Nanobody design against an actinomycete acyl-CoA thioesterase

The target is an acyl-CoA thioesterase from Actinomycetes, or possibly one domain of it. The nanobody (VHH) sits on a site assembled from helices, a short piece of strand and nearby loops. Nothing here has been tested in an assay: all structures and effects on binding are model predictions.

Target sequence: MNNAVALEYLEAGRWDWMGRQGIVHGDRVVAVVASIQLDYLAEIPRGEVEVRTRLESPTEAEIADDDLTFRARFRQRLHLPQVPGPAVDALVTVAFLDTELRCLVSMQDFLAAAAPADGAAYYRVECR

Starting nanobody: QVQLVESGGGLAQAGGSLRLSCAASGRTSSIFAMAWFRQPPGKEREFVAAGIFVLGKTYYADSVKGRFTISRDNAKNTVYLQMNSLKPEDTAVYYCAASYVDAIDQPSEYTYWGQGTQVTVSS

The two are predicted to dock like this:
């Protein structure tokens, strides 16, 4: 499997995670990939793969950094049938952008805009 | 960098009610999930309830479903556990917990923990 195909599987996994949360696509507040750390751990032959996606807890250094508010990290793993470990392990850093104000927003503000609860349509967005 | 302080514990009769509060302070804007766990006497800590409030999602252990309700105030600084129809087996130290991720019932996914508040339910 080449790197471009692996990245496509990872992206599909993040959209699946968002869909399971009830997040709908909007034009104003968007999620963008800031970086990917990707490890190939086994060869991926042609065939079906499973993508497992979850949020990754911040490190102690990241908790000390003020930027924690404005990014999230996804841990993503590609699994092959009958292979016990992941074939790919990726850490994907996502930032959230308000396209009208042209600033970074928190994950909480992104979620409020993309899956609004009652009253969430009118709120103050903290920008960076 | 988040502090959690529980309150509202105490002595209750079976069939009674209590409301626990968890006041969160510090850098709380990145907290994604809040939960209540409890540790009965001589037993391991067990899941009670969790909320991912920005998504409107709540989760309950089967043993408390329909009797307990987790909620959050409008200022988003205080999480509550309303405990109705209390039973002696609800006797435990109750802990508030907070997570940066979509945590539900796994203690290892929670970064911050309160000191705990004792709930005692007599028959």
């Amino acid at each position: 499997m080449n790197n471009a195909v692996a990245l496509e599987y990872l992206e599909a996994g993040r959209w699946d995670w968002m869909g399971r949360q009830g997040i709908v696509h909007g034009d104003r507040v968007v999620a963008v990939v800031a970086s990917i750390q990707l490890d190939y751990l086994a060869e991926i032959p042609r065939g079906e793969v499973e993508v497992r996606t979850r949020l990754e807890s911040p490190t102690e250094a990241e908790i000390a950094d003020d930027d924690l508010t404005f990014r999230a990290r996804f841990r993503q793993r590609l699994h092959l049938p009958q292979v016990p470990g992941p074939a790919v392990d990726a850490l994907v850093t996502v930032a959230f952008l308000d396209t009208e104000l042209r600033c970074l927003v928190s994950m909480q503000d992104f979620l409020a805009a993309a899956a609004p609860a009652d009253g969430a349509a009118y709120y103050r967005v903290e920008c960076r | 960098q988040v502090q959690l302080v529980e309150s509202g514990g105490g002595l209750a009769q079976a069939g009674g009610s209590l409301r626990l509060s968890c006041a969160a302070s510090g850098r709380t804007s990145s907290i994604f999930a809040m939960a209540w766990f409890r540790q009965p006497p001589g037993k391991e800590r067990e899941f009670v309830a969790a909320g991912i409030f920005v998504l409107g999602k709540t989760y309950y252990a089967d043993s408390v479903k329909g009797r307990f309700t987790i909620s959050r105030d409008n200022a988003k600084n205080t999480v509550y556990l309303q405990m109705n129809s209390l039973k002696p087996e609800d006797t435990a130290v109750y802990y508030c917990a907070a997570s940066y991720v979509d945590a539900i019932d796994q203690p290892s996914e929670y970064t911050y923990w309160g000191q705990g508040t004792q709930v005692t339910v007599s028959s």

Nanobody residues are numbered sequentially, not by an antibody scheme. In the starting design, Arg27 of CDR1 forms a salt bridge with target Asp66, and the binder's Phe32 lies against target Leu55, Met107 and Leu111. CDR2 reaches target Arg20, Gln21, Leu111 and Ala112, while CDR3 runs from target Trp17 across Leu55, Ser57 and Pro58 to Ile63 and Leu68. Each step mutates the incumbent, the best design so far, and is compared with it.

Step 1. S29W in CDR1, with V101I and D102Y in CDR3, is predicted to weaken binding. In the incumbent, Ser29 grazes target Thr69 and Gln108, Val101 rests on target Leu55 and Ser57, and Asp102 hydrogen-bonds to target Trp17. The variant has no reliable docked pose. All three side chains grow, so crowding is plausible, but the cause cannot be assigned to any one of them. The starting design stays.

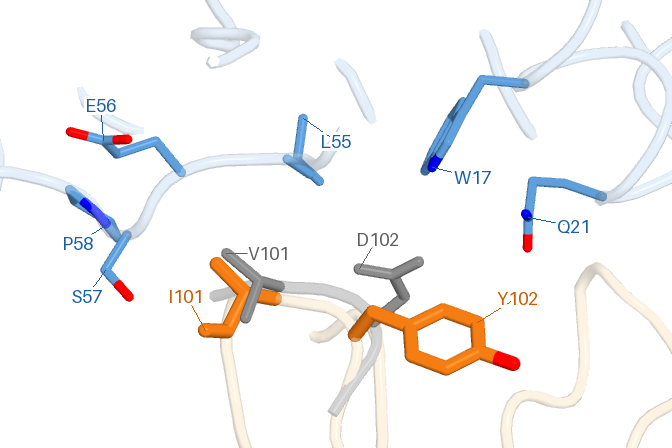
V101I and D102Y near target Trp17, Leu55 and Ser57, with old side chains in gray, new ones in orange and target residues in blue. These views use one predicted model apiece and draw its polar contacts as dashes; the description keeps to bonds found in a majority of the models.

Step 2. V54L in CDR2 and T111Y in CDR3 together underperform in silico. The binder's Val54 sits against target Leu111 and Ala112, and its Thr111 only brushes target Ile63. After the mutations, the model cannot place the nanobody with confidence. Leucine keeps valine's nonpolar character but reaches farther, and tyrosine is much bulkier than threonine, so either might fit poorly. Neither is kept.

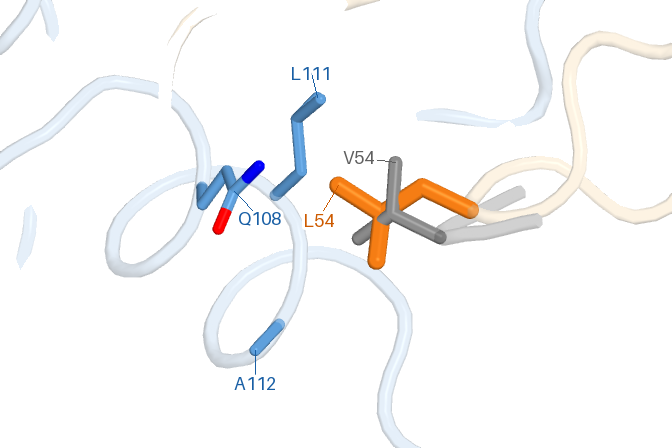
V54L beside target Gln108, Leu111 and Ala112.

Step 3. The CDR3 pair Y100I and V101Y is expected to reduce affinity. Tyr100 of the incumbent covers a nonpolar patch formed by target Pro58, Ile63 and Leu68, next to Val101 on target Leu55 and Ser57. The mutations effectively move the aromatic ring along by one position, and the pose becomes uncertain. These neighboring sites probably need different shapes, and the pair is dropped.

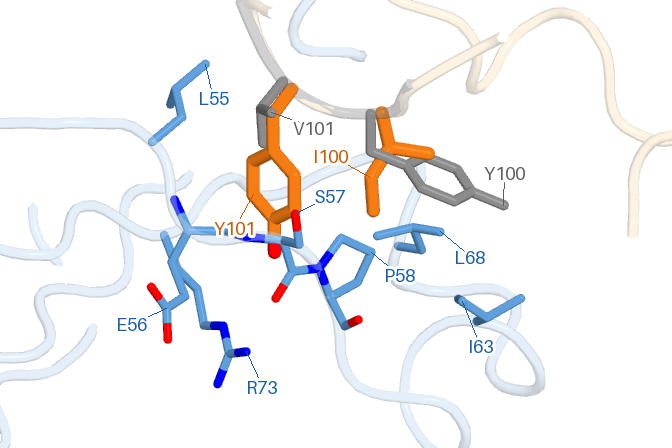
Y100I and V101Y overlaid on the incumbent's pose, with target Leu55, Ser57, Pro58, Ile63 and Leu68.

Step 4. I31T in CDR1 with E109P in CDR3 is predicted to strengthen binding. Binder residue 31 hydrogen-bonds to target Gln108 through its backbone, so threonine preserves the bond. Glu109 has no persistent contact with the target, and the proline replacing it lightly touches target Ser57. Meanwhile, the binder's Arg27 loses its hydrogen bond to the backbone of target Asp65. These contacts hardly explain the gain, which might come from a stiffer CDR3 or a more polar residue 31. Both mutations pass into the new incumbent.

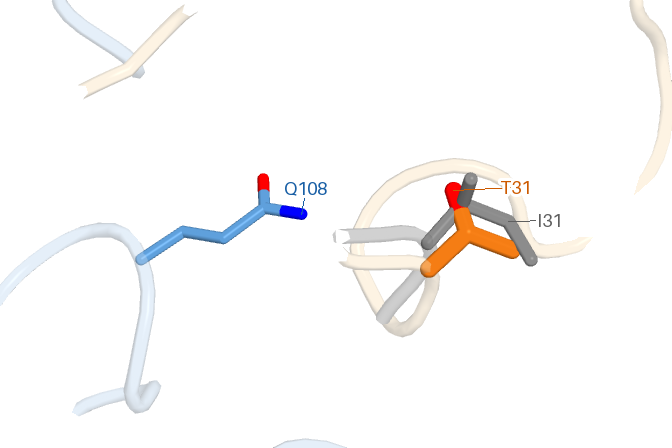
I31T next to target Gln108.

Step 5. With I52V in CDR2, the design is superior by the score. Neither isoleucine nor valine makes lasting contact with the target here, so the effect is presumably indirect, with the smaller side chain letting the loops settle differently. Elsewhere in the binder, Asp102 now packs against target Trp17, while Lys57 gives up its hydrogen bond to target Gln21. Val52 is carried forward.

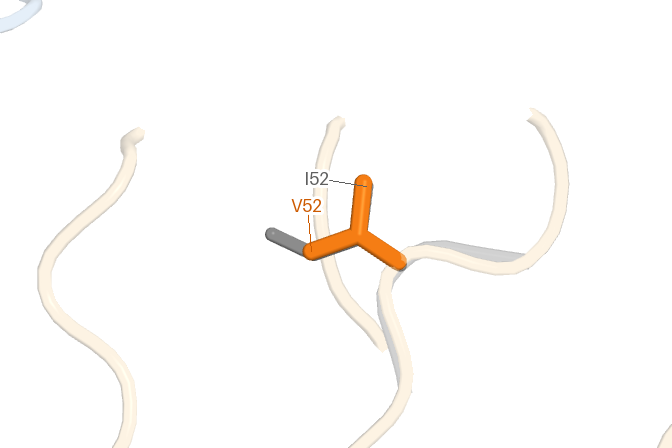
I52V, with no target residue near enough to be drawn.

Step 6. V54P in CDR2 is expected to enhance affinity greatly. Proline keeps valine's contacts with target Leu111 and Ala112 and adds Gln108 on the same helix. The backbone of binder Ser29 gains hydrogen bonds to target Ser106 and to the backbone of target Gln108, and binder Leu55 regains its packing against target Gln21. A compact nonpolar ring that also restrains the loop may seat CDR2 more snugly and bring CDR1 into register. This variant becomes the incumbent.

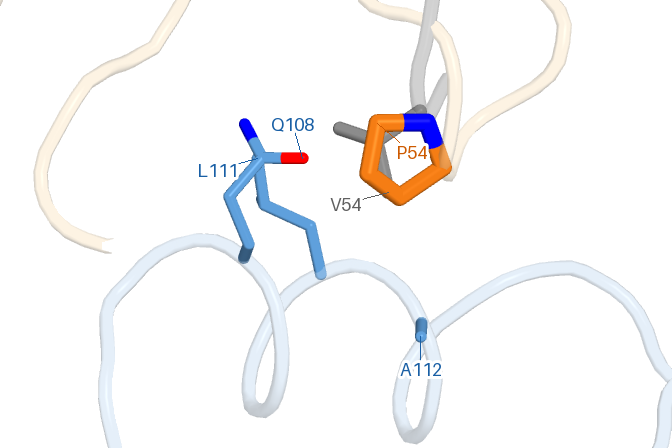
V54P against target Gln108, Leu111 and Ala112.

Step 7. S30G in CDR1 with P54R in CDR2 underperforms by a wide margin in silico. Glycine removes the binder side chain resting on target Thr69. Arginine puts a long, charged chain where proline meets target Gln108, Leu111 and Ala112. No dependable pose emerges. Arginine looks the poorer chemical match, although this step alone cannot separate the two. The incumbent stands.

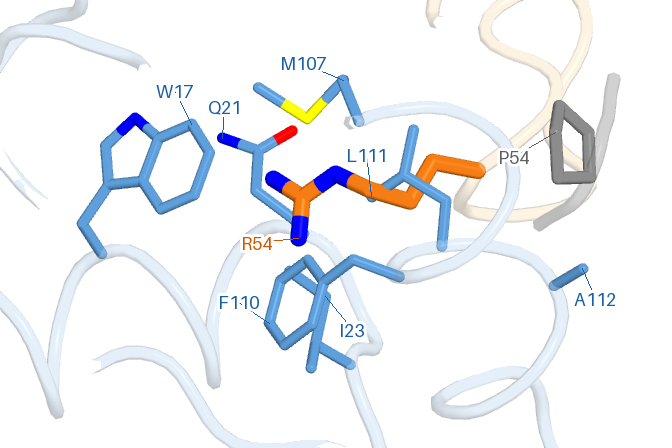
P54R overlaid on the incumbent's pose, among target Trp17, Gln21, Met107, Leu111 and Ala112.

Step 8. Y112W in CDR3 leaves predicted binding essentially unchanged. The binder's tyrosine just reaches target Ile63, and the larger tryptophan lies more fully against it. The added contact brings no clear benefit, perhaps because it is at the margin of the interface. Tyr112 is retained.

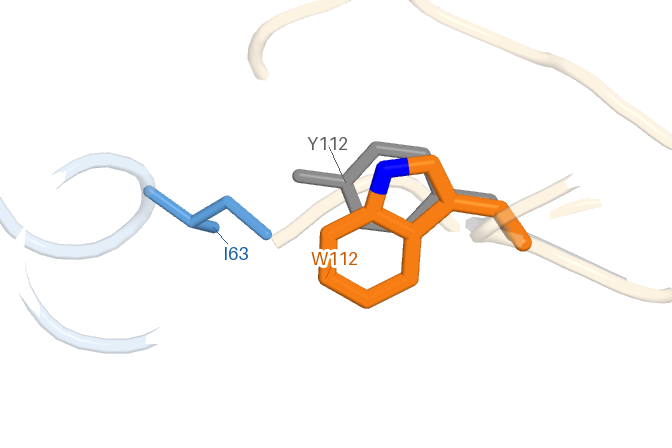
Y112W beside target Ile63.

Step 9. P54R on its own is predicted to weaken binding severely. With proline gone from the target's Gln108, Leu111 and Ala112, the model again fails to settle on a complex. This mutation is therefore sufficient to account for step 7. The likely reason is that arginine brings bulk and charge to a close, largely nonpolar contact while giving up proline's rigidity. Pro54 stays.

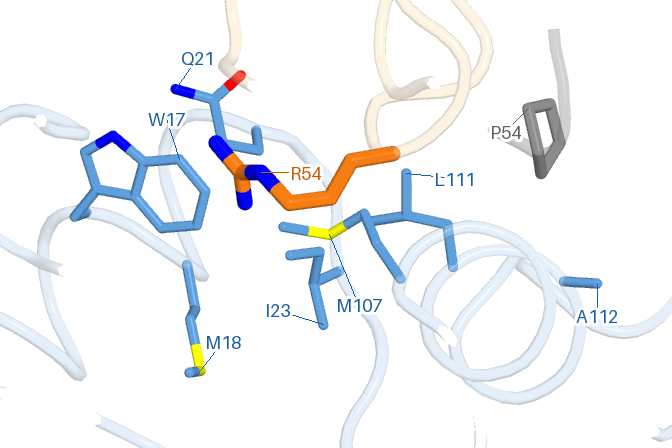
P54R overlaid on the incumbent's pose, near target Trp17, Met18, Gln21, Ile23 and Leu111.

Step 10. Combining R27P in CDR1 with P54R gives a design far inferior by the score. The binder loses the arginine that pairs with target Asp66, as well as the proline on the target's Leu111 helix, and its placement is unresolved. Since P54R does as much alone, the result says little about that salt bridge. The incumbent is unchanged.

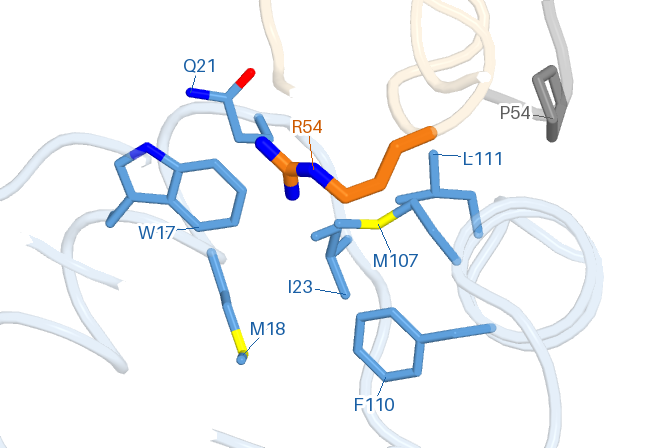
P54R overlaid on the incumbent's pose, with target Trp17, Gln21, Met107, Phe110 and Leu111.

Step 11. L55A in CDR2, with D102P and T111S in CDR3, is expected to reduce affinity sharply. The binder's Leu55 nestles among target Gln21, Ile23, Leu111 and Ala115, a space alanine is too short to fill. Its Asp102 hydrogen-bonds to target Trp17 and the backbone of target Leu55, and packs against both and target Arg54. Proline has no polar group to stand in for the carboxylate. Binder Thr111 has only a glancing contact with target Ile63. The variant docks without confidence and is discarded, with the first two mutations the likelier causes.

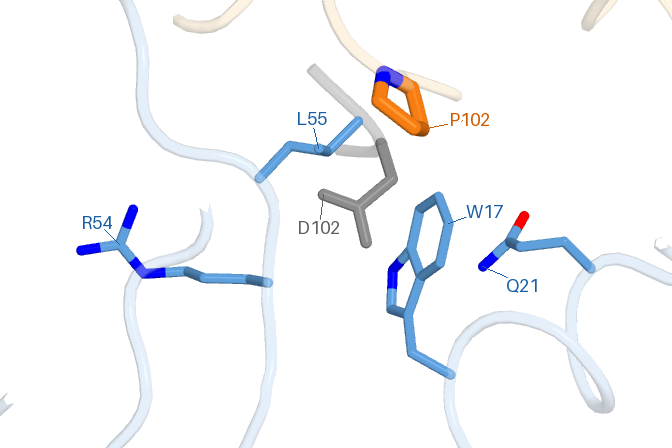
D102P overlaid on the incumbent's pose, facing target Trp17, Gln21, Arg54 and Leu55.

Step 12. S30G in CDR1, with D102Q and Y112S in CDR3, strongly underperforms in silico. The mutations shrink the binder residues touching target Thr69 and Ile63 and replace the aspartate bonded to target Trp17 and Leu55. No trustworthy pose results. Glutamine can form hydrogen bonds, but it is longer and uncharged and may miss aspartate's geometry, though the other mutations could contribute. None is adopted.

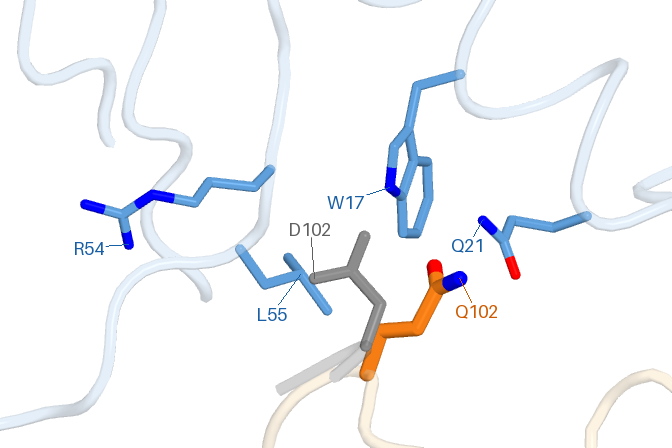
D102Q overlaid on the incumbent's pose, by target Trp17, Gln21, Arg54 and Leu55.

Step 13. S30H, L55T and V101F, one in each CDR, are predicted to weaken binding substantially. Histidine adds bulk where Ser30 meets target Thr69, and phenylalanine does so where Val101 lies along target Leu55, Glu56 and Ser57. Threonine puts a shorter, polar side chain into the mostly nonpolar space by target Ile23 and Leu111. The model finds no convincing arrangement, and any of the three could be responsible. The incumbent remains.

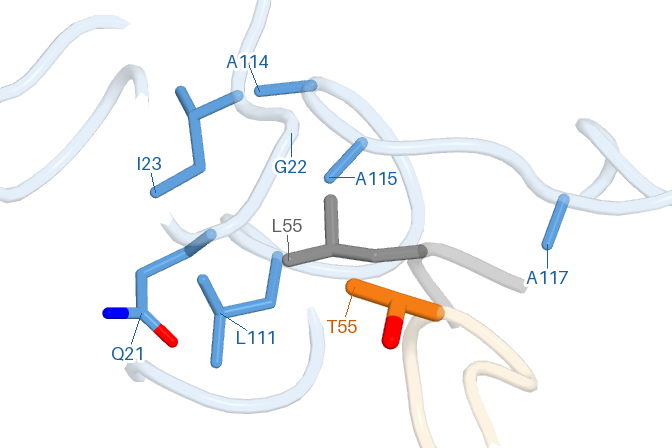
L55T among target Gln21, Ile23, Leu111 and Ala115.

Step 14. P54Q in CDR2 is inferior by the score. Glutamine keeps the packing on target Gln108, Leu111 and Ala112 and adds a hydrogen bond to the backbone of Gln108. Binder Thr28 and Thr31 also gain hydrogen bonds to that target residue, but the framework's Arg72 loses its own, and the backbone of binder Ser29 lets go of target Ser106. The new polar contacts apparently do not make up for these losses and for proline's shape and stiffness. Proline is kept.

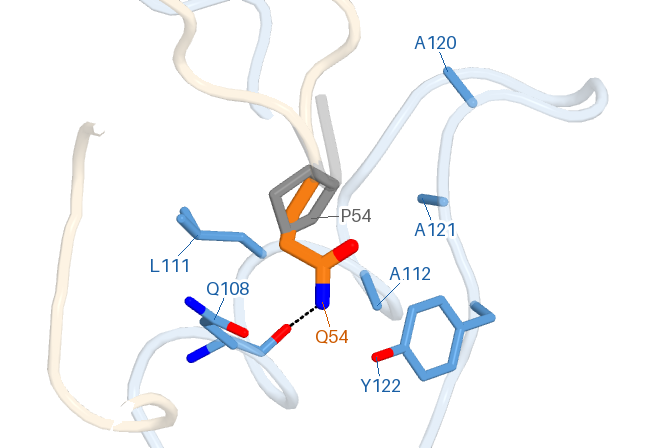
P54Q against target Gln108, Leu111 and Ala112.

Step 15. R27P and S30G in CDR1, with V101T in CDR3, are expected to enhance affinity. Pro27 gives up the salt bridge and only skims target Asp66 and Thr69. Gly30 trades packing on target Thr69 for light contact spread over Leu68, Thr69, Ser106 and Met107. Thr101, similar in shape to valine, stays on target Leu55 and Ser57 but leaves Glu56. Binder Lys57 exchanges its hydrogen bond to the backbone of target Arg20 for one to Gln21. Binder Asn74 loses a hydrogen bond to target Tyr123, and binder Tyr100 comes away from target Ile63. The contacts do not account for the gain; proline and glycine may give CDR1 a better-fitting shape, but no mutation is isolated. All three enter the incumbent, showing that the salt bridge is dispensable in this combination.

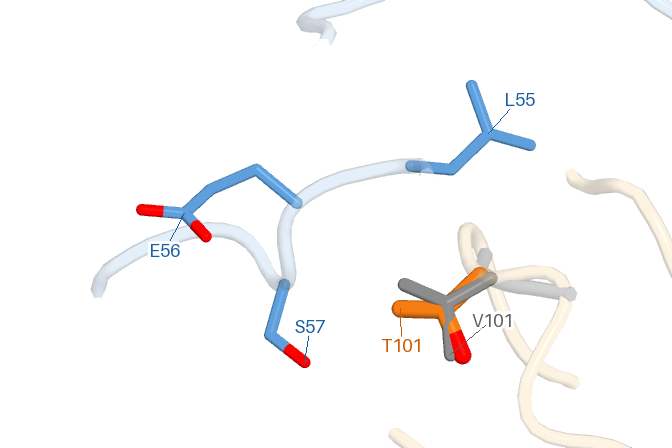
V101T alongside target Leu55, Glu56 and Ser57.

Step 16. D102G in CDR3 is predicted to weaken binding markedly. Glycine removes the side chain that reaches target Trp17, Arg54 and Leu55, and the pose is no longer well defined. As a lone mutation, it shows directly that the modelled complex depends on this position. The short carboxylate probably anchors CDR3 by accepting hydrogen bonds from the target's indole and backbone, and glycine may also loosen the loop. Asp102 stays.

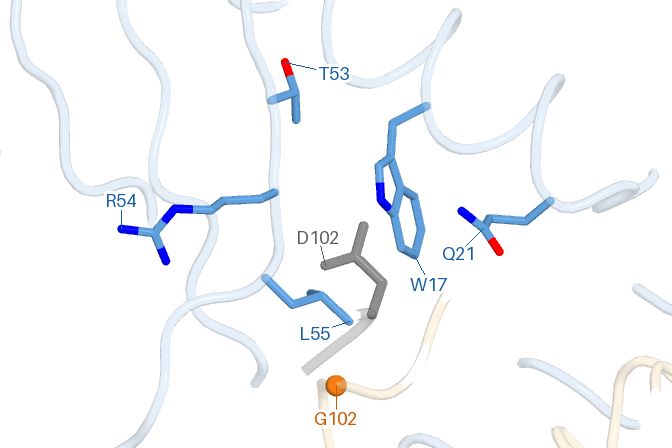
D102G overlaid on the incumbent's pose, opposite target Trp17, Thr53, Arg54 and Leu55.

Step 17. Y100Q in CDR3 falls far below the incumbent in silico. The binder's tyrosine lies against target Pro58 and Leu68, whereas with glutamine the docking is uncertain. A flexible polar chain is presumably a poor substitute for a broad ring on this nonpolar patch. Step 3, with isoleucine here, is consistent with a need for the ring, though it carries a second mutation. Tyr100 is retained.

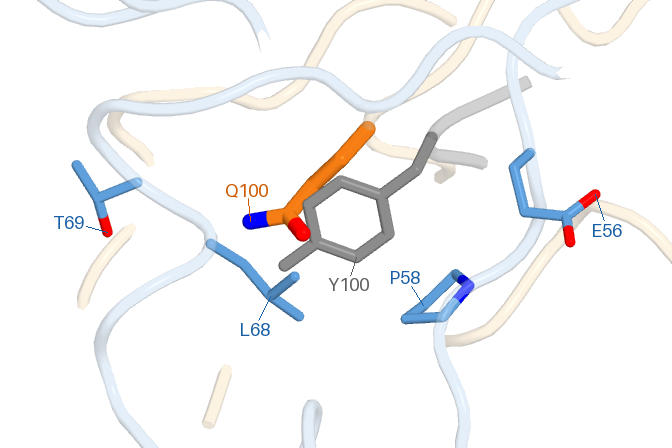
Y100Q overlaid on the incumbent's pose, near target Glu56, Pro58, Leu68 and Thr69.

Step 18. T28H in CDR1 with D102M in CDR3 is expected to reduce affinity considerably. Binder Thr28 makes only faint contact with target Gln108, while Asp102 holds hydrogen bonds to target Trp17 and Leu55 that methionine is ill suited to reproduce. The variant yields no credible pose. Given step 16, losing the aspartate is the probable cause, though histidine is untested alone. Both mutations are dropped.

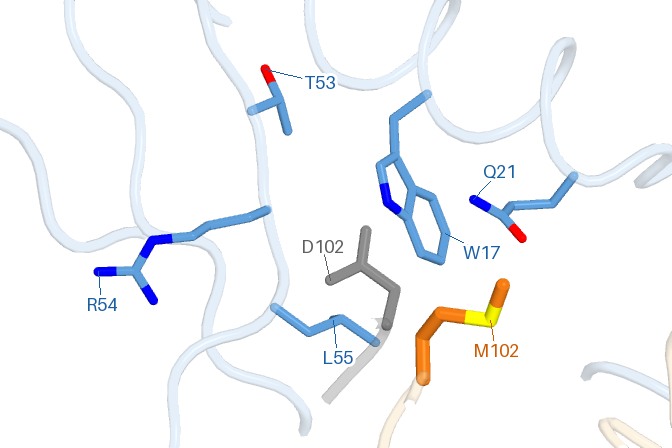
D102M overlaid on the incumbent's pose, next to target Trp17, Gln21, Arg54 and Leu55.

The best design overall comes from step 15 and carries R27P, S30G, I31T, I52V, V54P, V101T and E109P. It far outperforms the starting nanobody in silico, and its interface is predicted with confidence.

Final nanobody: QVQLVESGGGLAQAGGSLRLSCAASGPTSGTFAMAWFRQPPGKEREFVAAGVFPLGKTYYADSVKGRFTISRDNAKNTVYLQMNSLKPEDTAVYYCAASYTDAIDQPSPYTYWGQGTQVTVSS

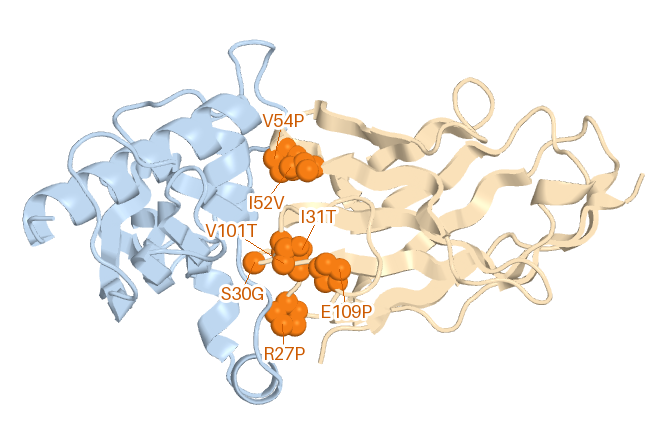
The whole final complex, with the target in pale blue, the binder in pale orange and side chains that differ from the start as orange spheres.

For this target, the predictions favor a compact, rigid, nonpolar residue at binder position 54, against target Gln108, Leu111 and Ala112. Proline does best, ahead of valine and glutamine, and arginine is the one to avoid. They also favor aspartate at binder position 102, hydrogen-bonded to target Trp17 and the Leu55 backbone, and tyrosine at 100, over target Pro58 and Leu68. Every variant that replaces either one loses a well-defined pose.

Around these anchors, the favored design has Phe32 against target Trp17, Gln21, Leu55, Met107 and Leu111, and the binder's own Leu55 against target Gln21, Ile23 and Leu111. Its Ser29 and Thr31 backbones and Arg72 hydrogen-bond to target Gln108, and its Lys57 to target Gln21. Of these, Phe32, Lys57 and Arg72 are never varied, so their importance is inferred from contacts alone. Binder position 101 appears to suit a small branched side chain, valine or threonine, and position 52 does better with valine than isoleucine. Larger residues at binder position 101 and smaller ones at 55 occur only in losing combinations, which argues for caution without proving fault. The predictions give little reason to add bulk near target Ile63 or to insist on a salt bridge to target Asp66.